Designing a minibinder for the ascorbate-specific PTS system EIIA component

A phenylalanine projects from a helix of the target, the ascorbate-specific PTS system EIIA component of Mycoplasmatota, and two helices of a 70-residue minibinder close around it.

Target sequence: MKLFNTQMLEWIDEKIDWKEAIHKGVELLVNNNKATFELEEKILEVTKEFGAYYVLEKGIALVHAPAGSHCLEAATSTLILKDEIVFNNQPEKMAKIIITLSAPDNISHFDFIKEFGDYFMNQDFKQKVLNIKSLHEFIELISNYEVK

Starting binder: GKTIKEIIAILRRAAKETGDDFLAFDLLAVEKMVKRGAPKKEVEYALDILIFYHELFSPGSEPFVEEARS

Folding the sequences together gives this model.
């Protein structure tokens, strides 16, 4: 299972707030029949309860909610923002690479978490991905680090 | 080595002490797997992933990671 799907990538030049970023990430999944918009509702619910737990470090988020029927197929979408945004008014929860996860079950959930770690554990990839200037650069970068 | 219950207890303490919200949230999913009788190997896999993640992203994680893997 590949972490990135080139059909569900979006480069965003304009400044957007975090709820709009959540919506856009989920919308890519919905438009490709991977999830329903209930996923967005679940993400907002868990953010209210637990904060923006899915923002892992400056620049990077793996947006998700509990696995369930709101996730039709295992997949991710990826938003690449020009500038970092703050999630849930938590100043330490900033990201510009926003991966949104659809996971129908717990196994696919943890498979994607592992895939995410495999990419972002690589320090060279992490530095490069945070400095890309276009969607084309992002696609080329991920092809160089794609897990076989 | 440590049992699944021992590892979960270490990771709950780690999440609280390091402020690792990702670990705290996803540990709930692992606890649900245990309650529902998921195979031991699947639970161990999930815990290994969460330990790896805690090590990768949480400052102050090293003592807890070492304890969980010992």
């Amino acid at each position: 299972m590949k972490l990135f799907n080139t059909q569900m990538l979006e480069w965003i030049d304009e400044k957007i707030d975090w709820k709009e970023a959540i919506h856009k990430g989920v919308e890519l999944l919905v438009n490709n029949n991977k999830a329903t918009f209930e996923l967005e509702e679940k993400i907002l619910e868990v953010t209210k309860e637990f904060g923006a737990y899915y923002v892992l470090e400056k620049g990077i988020a793996l947006v998700h909610a509990p696995a369930g029927s709101h996730c039709l197929e295992a997949a991710t979408s990826t938003l690449i923002l020009k500038d970092e945004i703050v999630f849930n008014n938590q100043p330490e929860k900033m990201a510009k690479i926003i991966i949104t996860l659809s996971a129908p079950d717990n196994i696919s959930h943890f498979d994607f978490i592992k895939e995410f770690g495999d990419y972002f554990m690589n320090q060279d990839f992490k530095q490069k991905v945070l400095n890309i200037k276009s969607l084309h650069e992002f696609i080329e970068l991920i092809s160089n680090y794609e897990v076989k | 080595g440590k049992t699944i219950k021992e590892i979960i207890a270490i990771l709950r303490r780690a999440a609280k002490e390091t402020g690792d919200d990702f670990l705290a949230f996803d540990l709930l999913a692992v606890e649900k797997m245990v309650k529902r009788g998921a195979p031991k190997k699947e639970v161990e896999y999930a815990l290994d992933i969460l330990i790896f993640y805690h090590e990768l992203f949480s400052p102050g994680s090293e003592p807890f990671v070492e304890e969980a893997r010992s």

All structures and outcomes here are computed rather than measured, so real binding may differ. Each mutant is compared with the baseline, meaning the best design so far. Substitutions always refer to the binder.

1. Problem: Binder F25, on helix 2, nestles among target V46, F50, Y53, H64, A65 and P66. What does F25M do? Solution: It is predicted to diminish binding sharply. Methionine finds no lasting partner, and the salt bridge from binder D21 to target K93 disappears. This broad pocket probably needs the shape of an aromatic ring.

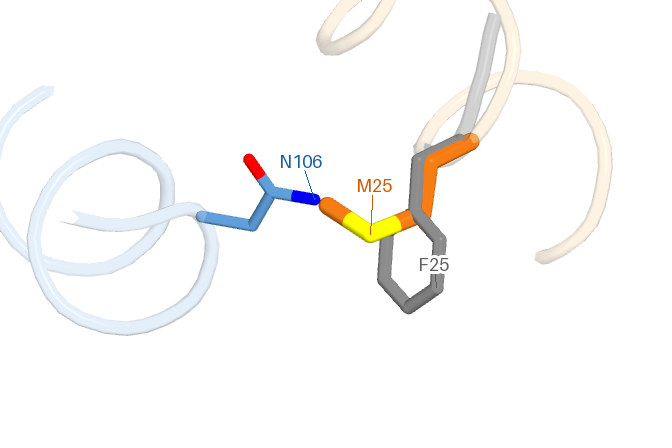
Overlay of F25M near target N106, with the old side chain gray, the new one orange and the target blue. Throughout, dashed lines are the polar contacts of just the one model drawn; some don't hold up in repeat predictions, and the text doesn't count them.

2. Problem: Binder A29, on helix 2, lies against target F110. How does A29Q fare? Solution: Predicted affinity is higher, and A29Q enters the baseline. Glutamine reaches target P66, while binder Y45 picks up F110. The longer side chain seems to span a gap that alanine cannot.

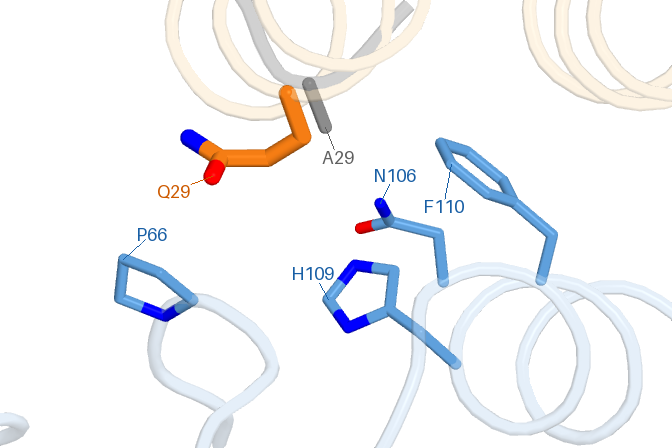
A29Q with target P66, N106, H109 and F110.

3. Problem: Binder E66, on helix 4, has no regular contact with the target. What follows from E66K? Solution: The modelled interaction gets much weaker. Lysine makes no lasting contact either, yet binder Y53 loses its hydrogen bond to the target I113 backbone and its contact with F116. The contacts do not explain this remote effect.

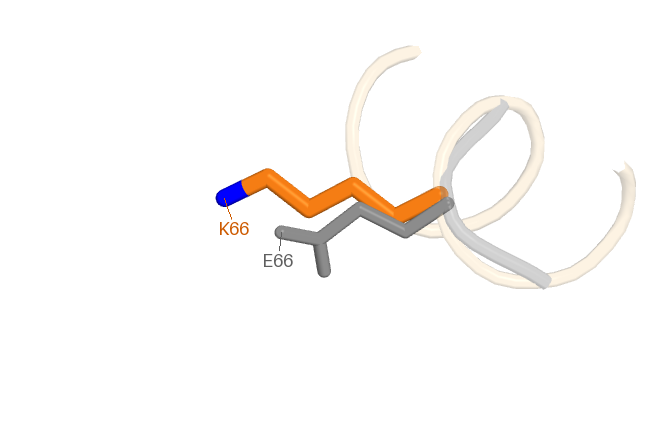
Overlay of E66K, with no target residue near enough to show.

4. Problem: Binder F25 fills the pocket by target F50 and H64, and binder L56, on helix 3, touches target M121. What happens with F25Q/L56P? Solution: This is a far poorer predicted binder, with no reliable placement on the target. Losing the ring and putting proline in a helix could both contribute.

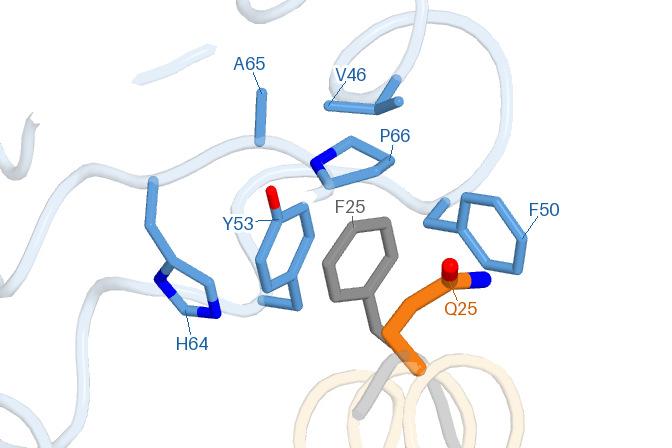
F25Q superimposed on the baseline pose, with target V46, F50, Y53, H64, A65 and P66.

5. Problem: Binder Y45, on helix 3, rests on target F110 and K114 and hydrogen-bonds to D111. What is the effect of Y45K? Solution: It is predicted to be tolerated, with little change, and the baseline keeps tyrosine. Lysine forms a salt bridge with target D111, which may offset the lost ring contacts.

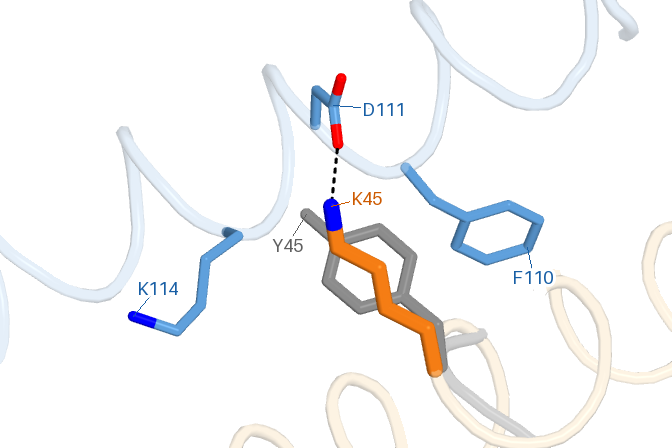
Y45K with target F110, D111 and K114.

6. Problem: Binder D26, on helix 2, hydrogen-bonds to target H64 and H109. How does D26P compare? Solution: Predicted affinity is far lower. Proline engages neither histidine, and binder Q29 and M33 lose target P66 and F110, respectively. Both the missing carboxylate and a distorted helix are plausible causes.

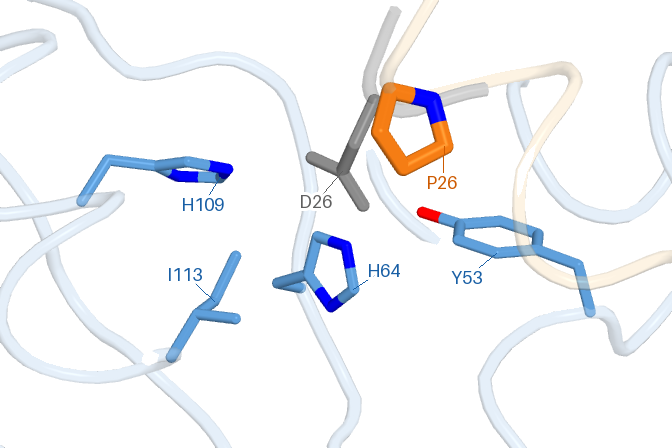
D26P with target Y53, H64, H109 and I113.

7. Problem: On helix 2, binder D21 touches target Y53 and pairs with K93, while binder F22 meets target Y53, L56, H64 and I113. What does D21L/F22Y do? Solution: It is predicted to be severely damaging, and no trustworthy binding arrangement emerges. The pair removes a charge and adds a hydroxyl in largely nonpolar surroundings, effects that this mutant cannot separate.

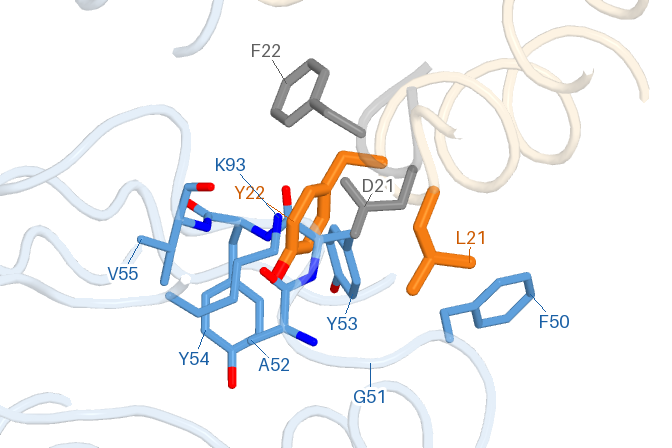
D21L/F22Y superimposed on the baseline pose, with target residues including F50, Y53 and K93.

8. Problem: Binder D21 contacts target Y53 and K93, whereas binder E66 lies off the interface. What comes of D21N/E66K? Solution: The pair is predicted to boost binding, and both substitutions join the baseline. Asparagine keeps target Y53 and trades the salt bridge for a hydrogen bond to the F50 backbone. Binder A24 gains target F50, and binder Q29 gains F110. Since E66K alone is unfavorable on the same baseline, D21N probably supplies the benefit, at least alongside K66.

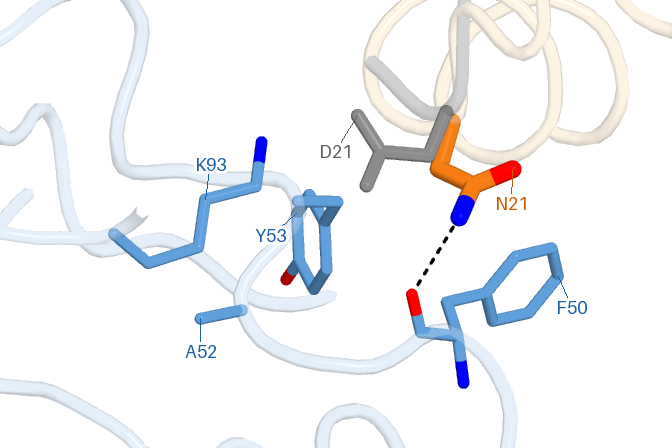
D21N with target F50, A52, Y53 and K93.

9. Problem: On helix 3, binder A46 touches target F110, and binder F52 covers target G117 and M121. How does A46L/F52V perform? Solution: The modelled interaction gets weaker. Leucine still meets F110, but binder M33 and Y45 lose it, and valine only grazes M121. Crowding at one site, lost coverage at the other, or both may be responsible.

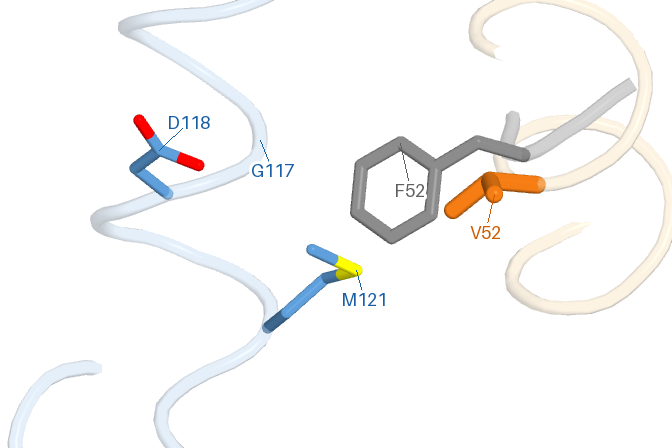
F52V with target G117, D118 and M121.

10. Problem: Binder F22 and F25 share target Y53 and H64, within a surface that also includes V46, F50, L56, P66 and I113. What follows from F22S/F25V? Solution: Predicted affinity is lower. Serine merely brushes the target, and valine retains only V46, F50 and Y53. Binder Q29 gains hydrogen bonds to target N106, H109 and the A67 backbone, which may cushion the loss of the rings.

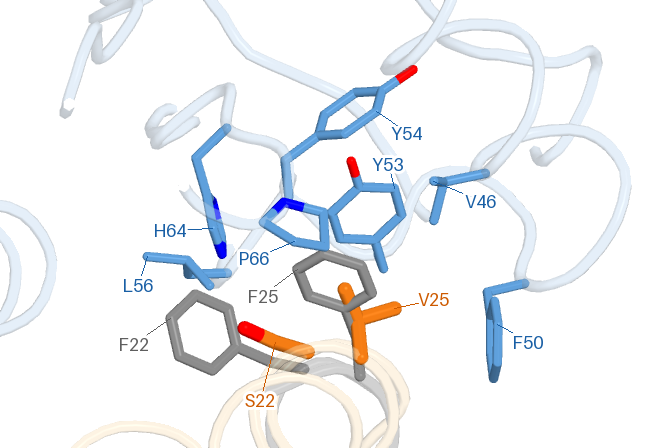
F22S/F25V with target residues including V46, F50, Y53, L56 and H64.

11. Problem: Binder F22 sits among target Y53, L56, H64 and I113. What does F22Y do by itself? Solution: It is predicted to diminish binding greatly. Tyrosine loses target I113, and the hydrogen bonds from binder N21 to target F50 and from binder D26 to target H64 vanish. The added hydroxyl apparently fits badly enough to unsettle its neighbors.

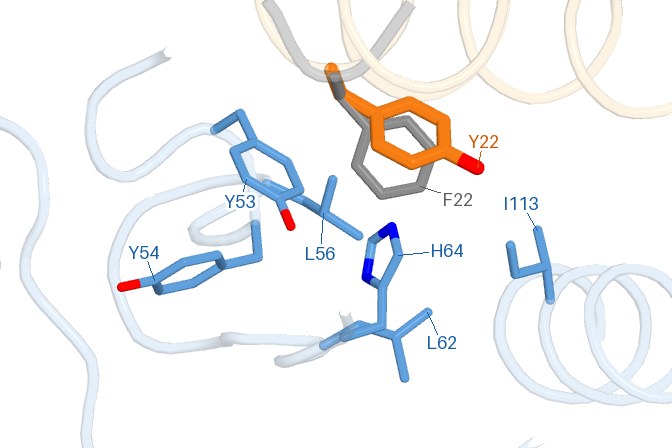
F22Y with target Y53, Y54, L56, L62, H64 and I113.

12. Problem: Binder Y53, on helix 3, contacts target L56, I113, F116 and G117 and hydrogen-bonds to the I113 and G117 backbone. How does Y53M fare? Solution: The modelled interaction gets stronger, and Y53M is carried forward. Methionine keeps target I113 and F116, while binder L56 gains target G117 and binder F57 gains F116. A flexible, nonpolar chain may let the helix settle better, outweighing the lost hydrogen bonds.

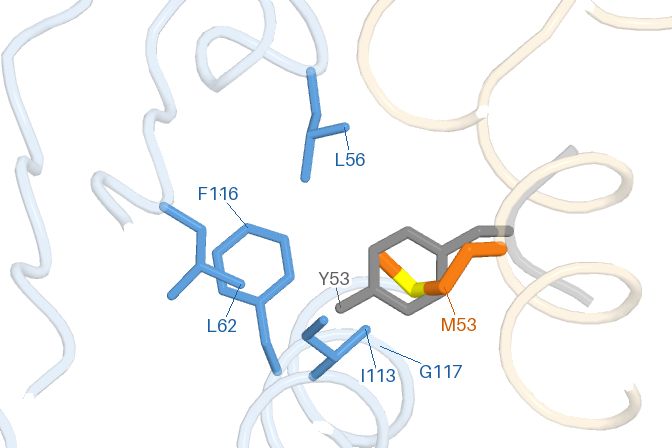
Y53M with target L56, L62, I113, F116 and G117.

13. Problem: Binder I49, on helix 3, leans on target F110, I113 and K114. What happens with I49V? Solution: Predicted affinity is about the same, and isoleucine stays. Valine holds the same partners, suggesting that a slightly smaller branched side chain suffices.

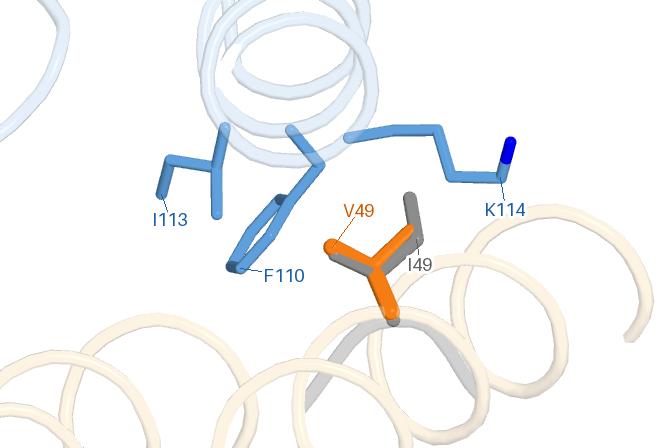
I49V with target F110, I113 and K114.

14. Problem: In this baseline, binder Y45 touches and hydrogen-bonds to target D111. What is the effect of Y45V? Solution: The modelled interaction is essentially unchanged, so the baseline stands. Valine has no persistent partner, while binder F52 gains target K114. The bond to D111 appears dispensable.

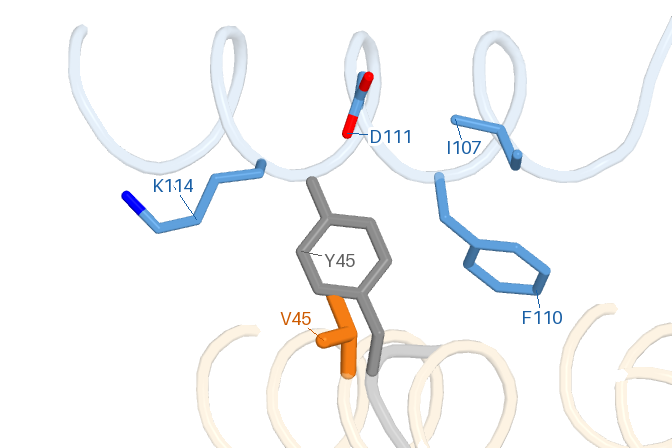
Y45V with target I107, F110, D111 and K114.

15. Problem: Binder N21 hydrogen-bonds to the target F50 backbone and touches target Y53. How does N21Y compare? Solution: It is a much poorer predicted binder. Tyrosine keeps neither contact, and binder A24 and F57 lose target F50 and E57, respectively. The ring probably cannot reproduce the close fit of a short polar side chain.

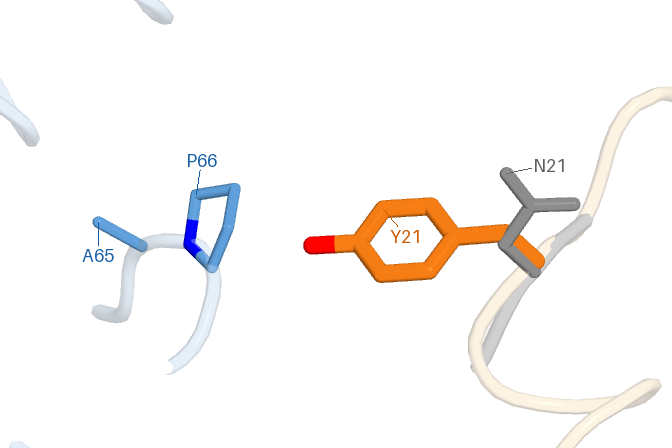
Overlay of N21Y with target A65 and P66.

16. Problem: Isoleucine is nearer in size to binder N21, the partner of target F50 and Y53. What does N21I do? Solution: Predicted affinity is far lower, and the binder cannot be placed with any certainty. Isoleucine's side chain cannot form hydrogen bonds, so polarity likely matters here as well as size.

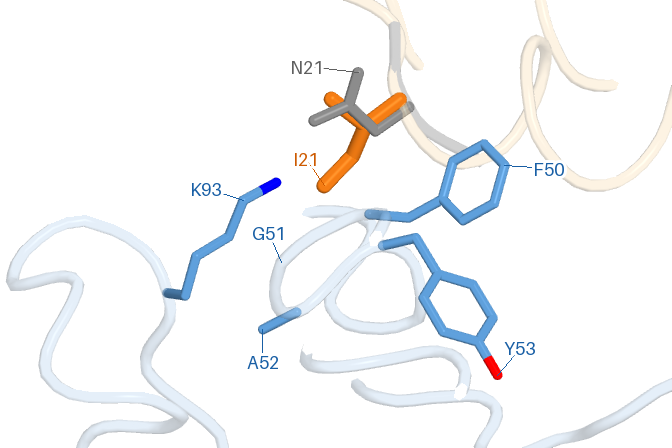
N21I superimposed on the baseline pose, with target F50, G51, A52, Y53 and K93.

17. Problem: Binder L50, on helix 3, presses against target F110. What comes of L50E? Solution: It is predicted to be damaging. Glutamate still reaches F110, but binder D26 no longer lies closely against target H64. Placing a charge beside a nonpolar ring probably costs favorable interactions with water.

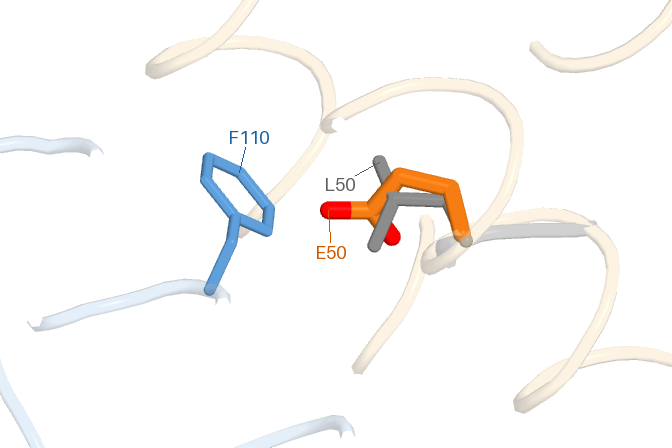
L50E with target F110.

The best design overall carries D21N/A29Q/Y53M/E66K and is a far better predicted binder than the start.

Final binder: GKTIKEIIAILRRAAKETGDNFLAFDLLQVEKMVKRGAPKKEVEYALDILIFMHELFSPGSEPFVKEARS

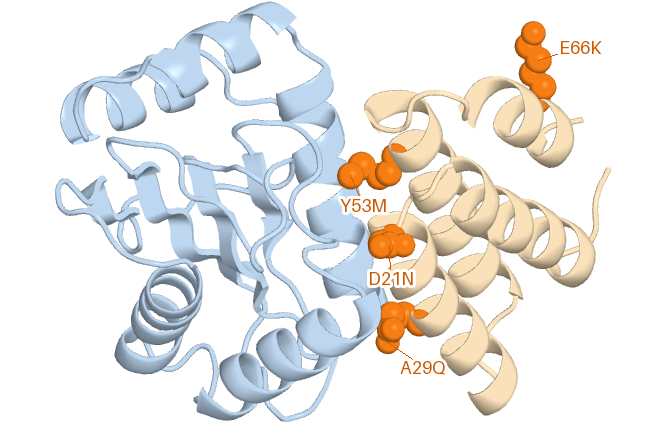
The final complex, with the target pale blue, the binder pale orange and the side chains of D21N/A29Q/Y53M/E66K as orange spheres.

On binder helix 2, the predictions favor phenylalanines at 22 and 25 against target Y53 and H64, with aspartate at 26 bonding to target H64 and H109. They also favor a short polar residue at 21, with asparagine reaching the target F50 backbone, and glutamine at 29 extending toward target P66.

On helix 3, they favor a nonpolar face along target F110, I113, F116, G117 and M121. That means isoleucine or valine at binder position 49, leucine at 50 and methionine over tyrosine at 53. Binder A46 and F52 are worth keeping, though they are tested only together, while position 45 accepts tyrosine, lysine or valine.

The predictions argue against tyrosine or isoleucine at binder position 21, tyrosine at 22, loss of the ring at 25, proline in the contact helices and a negative charge at 50. Substitutions away from the interface also need checking in context, since E66K is part of the best design yet is predicted to be very damaging without D21N.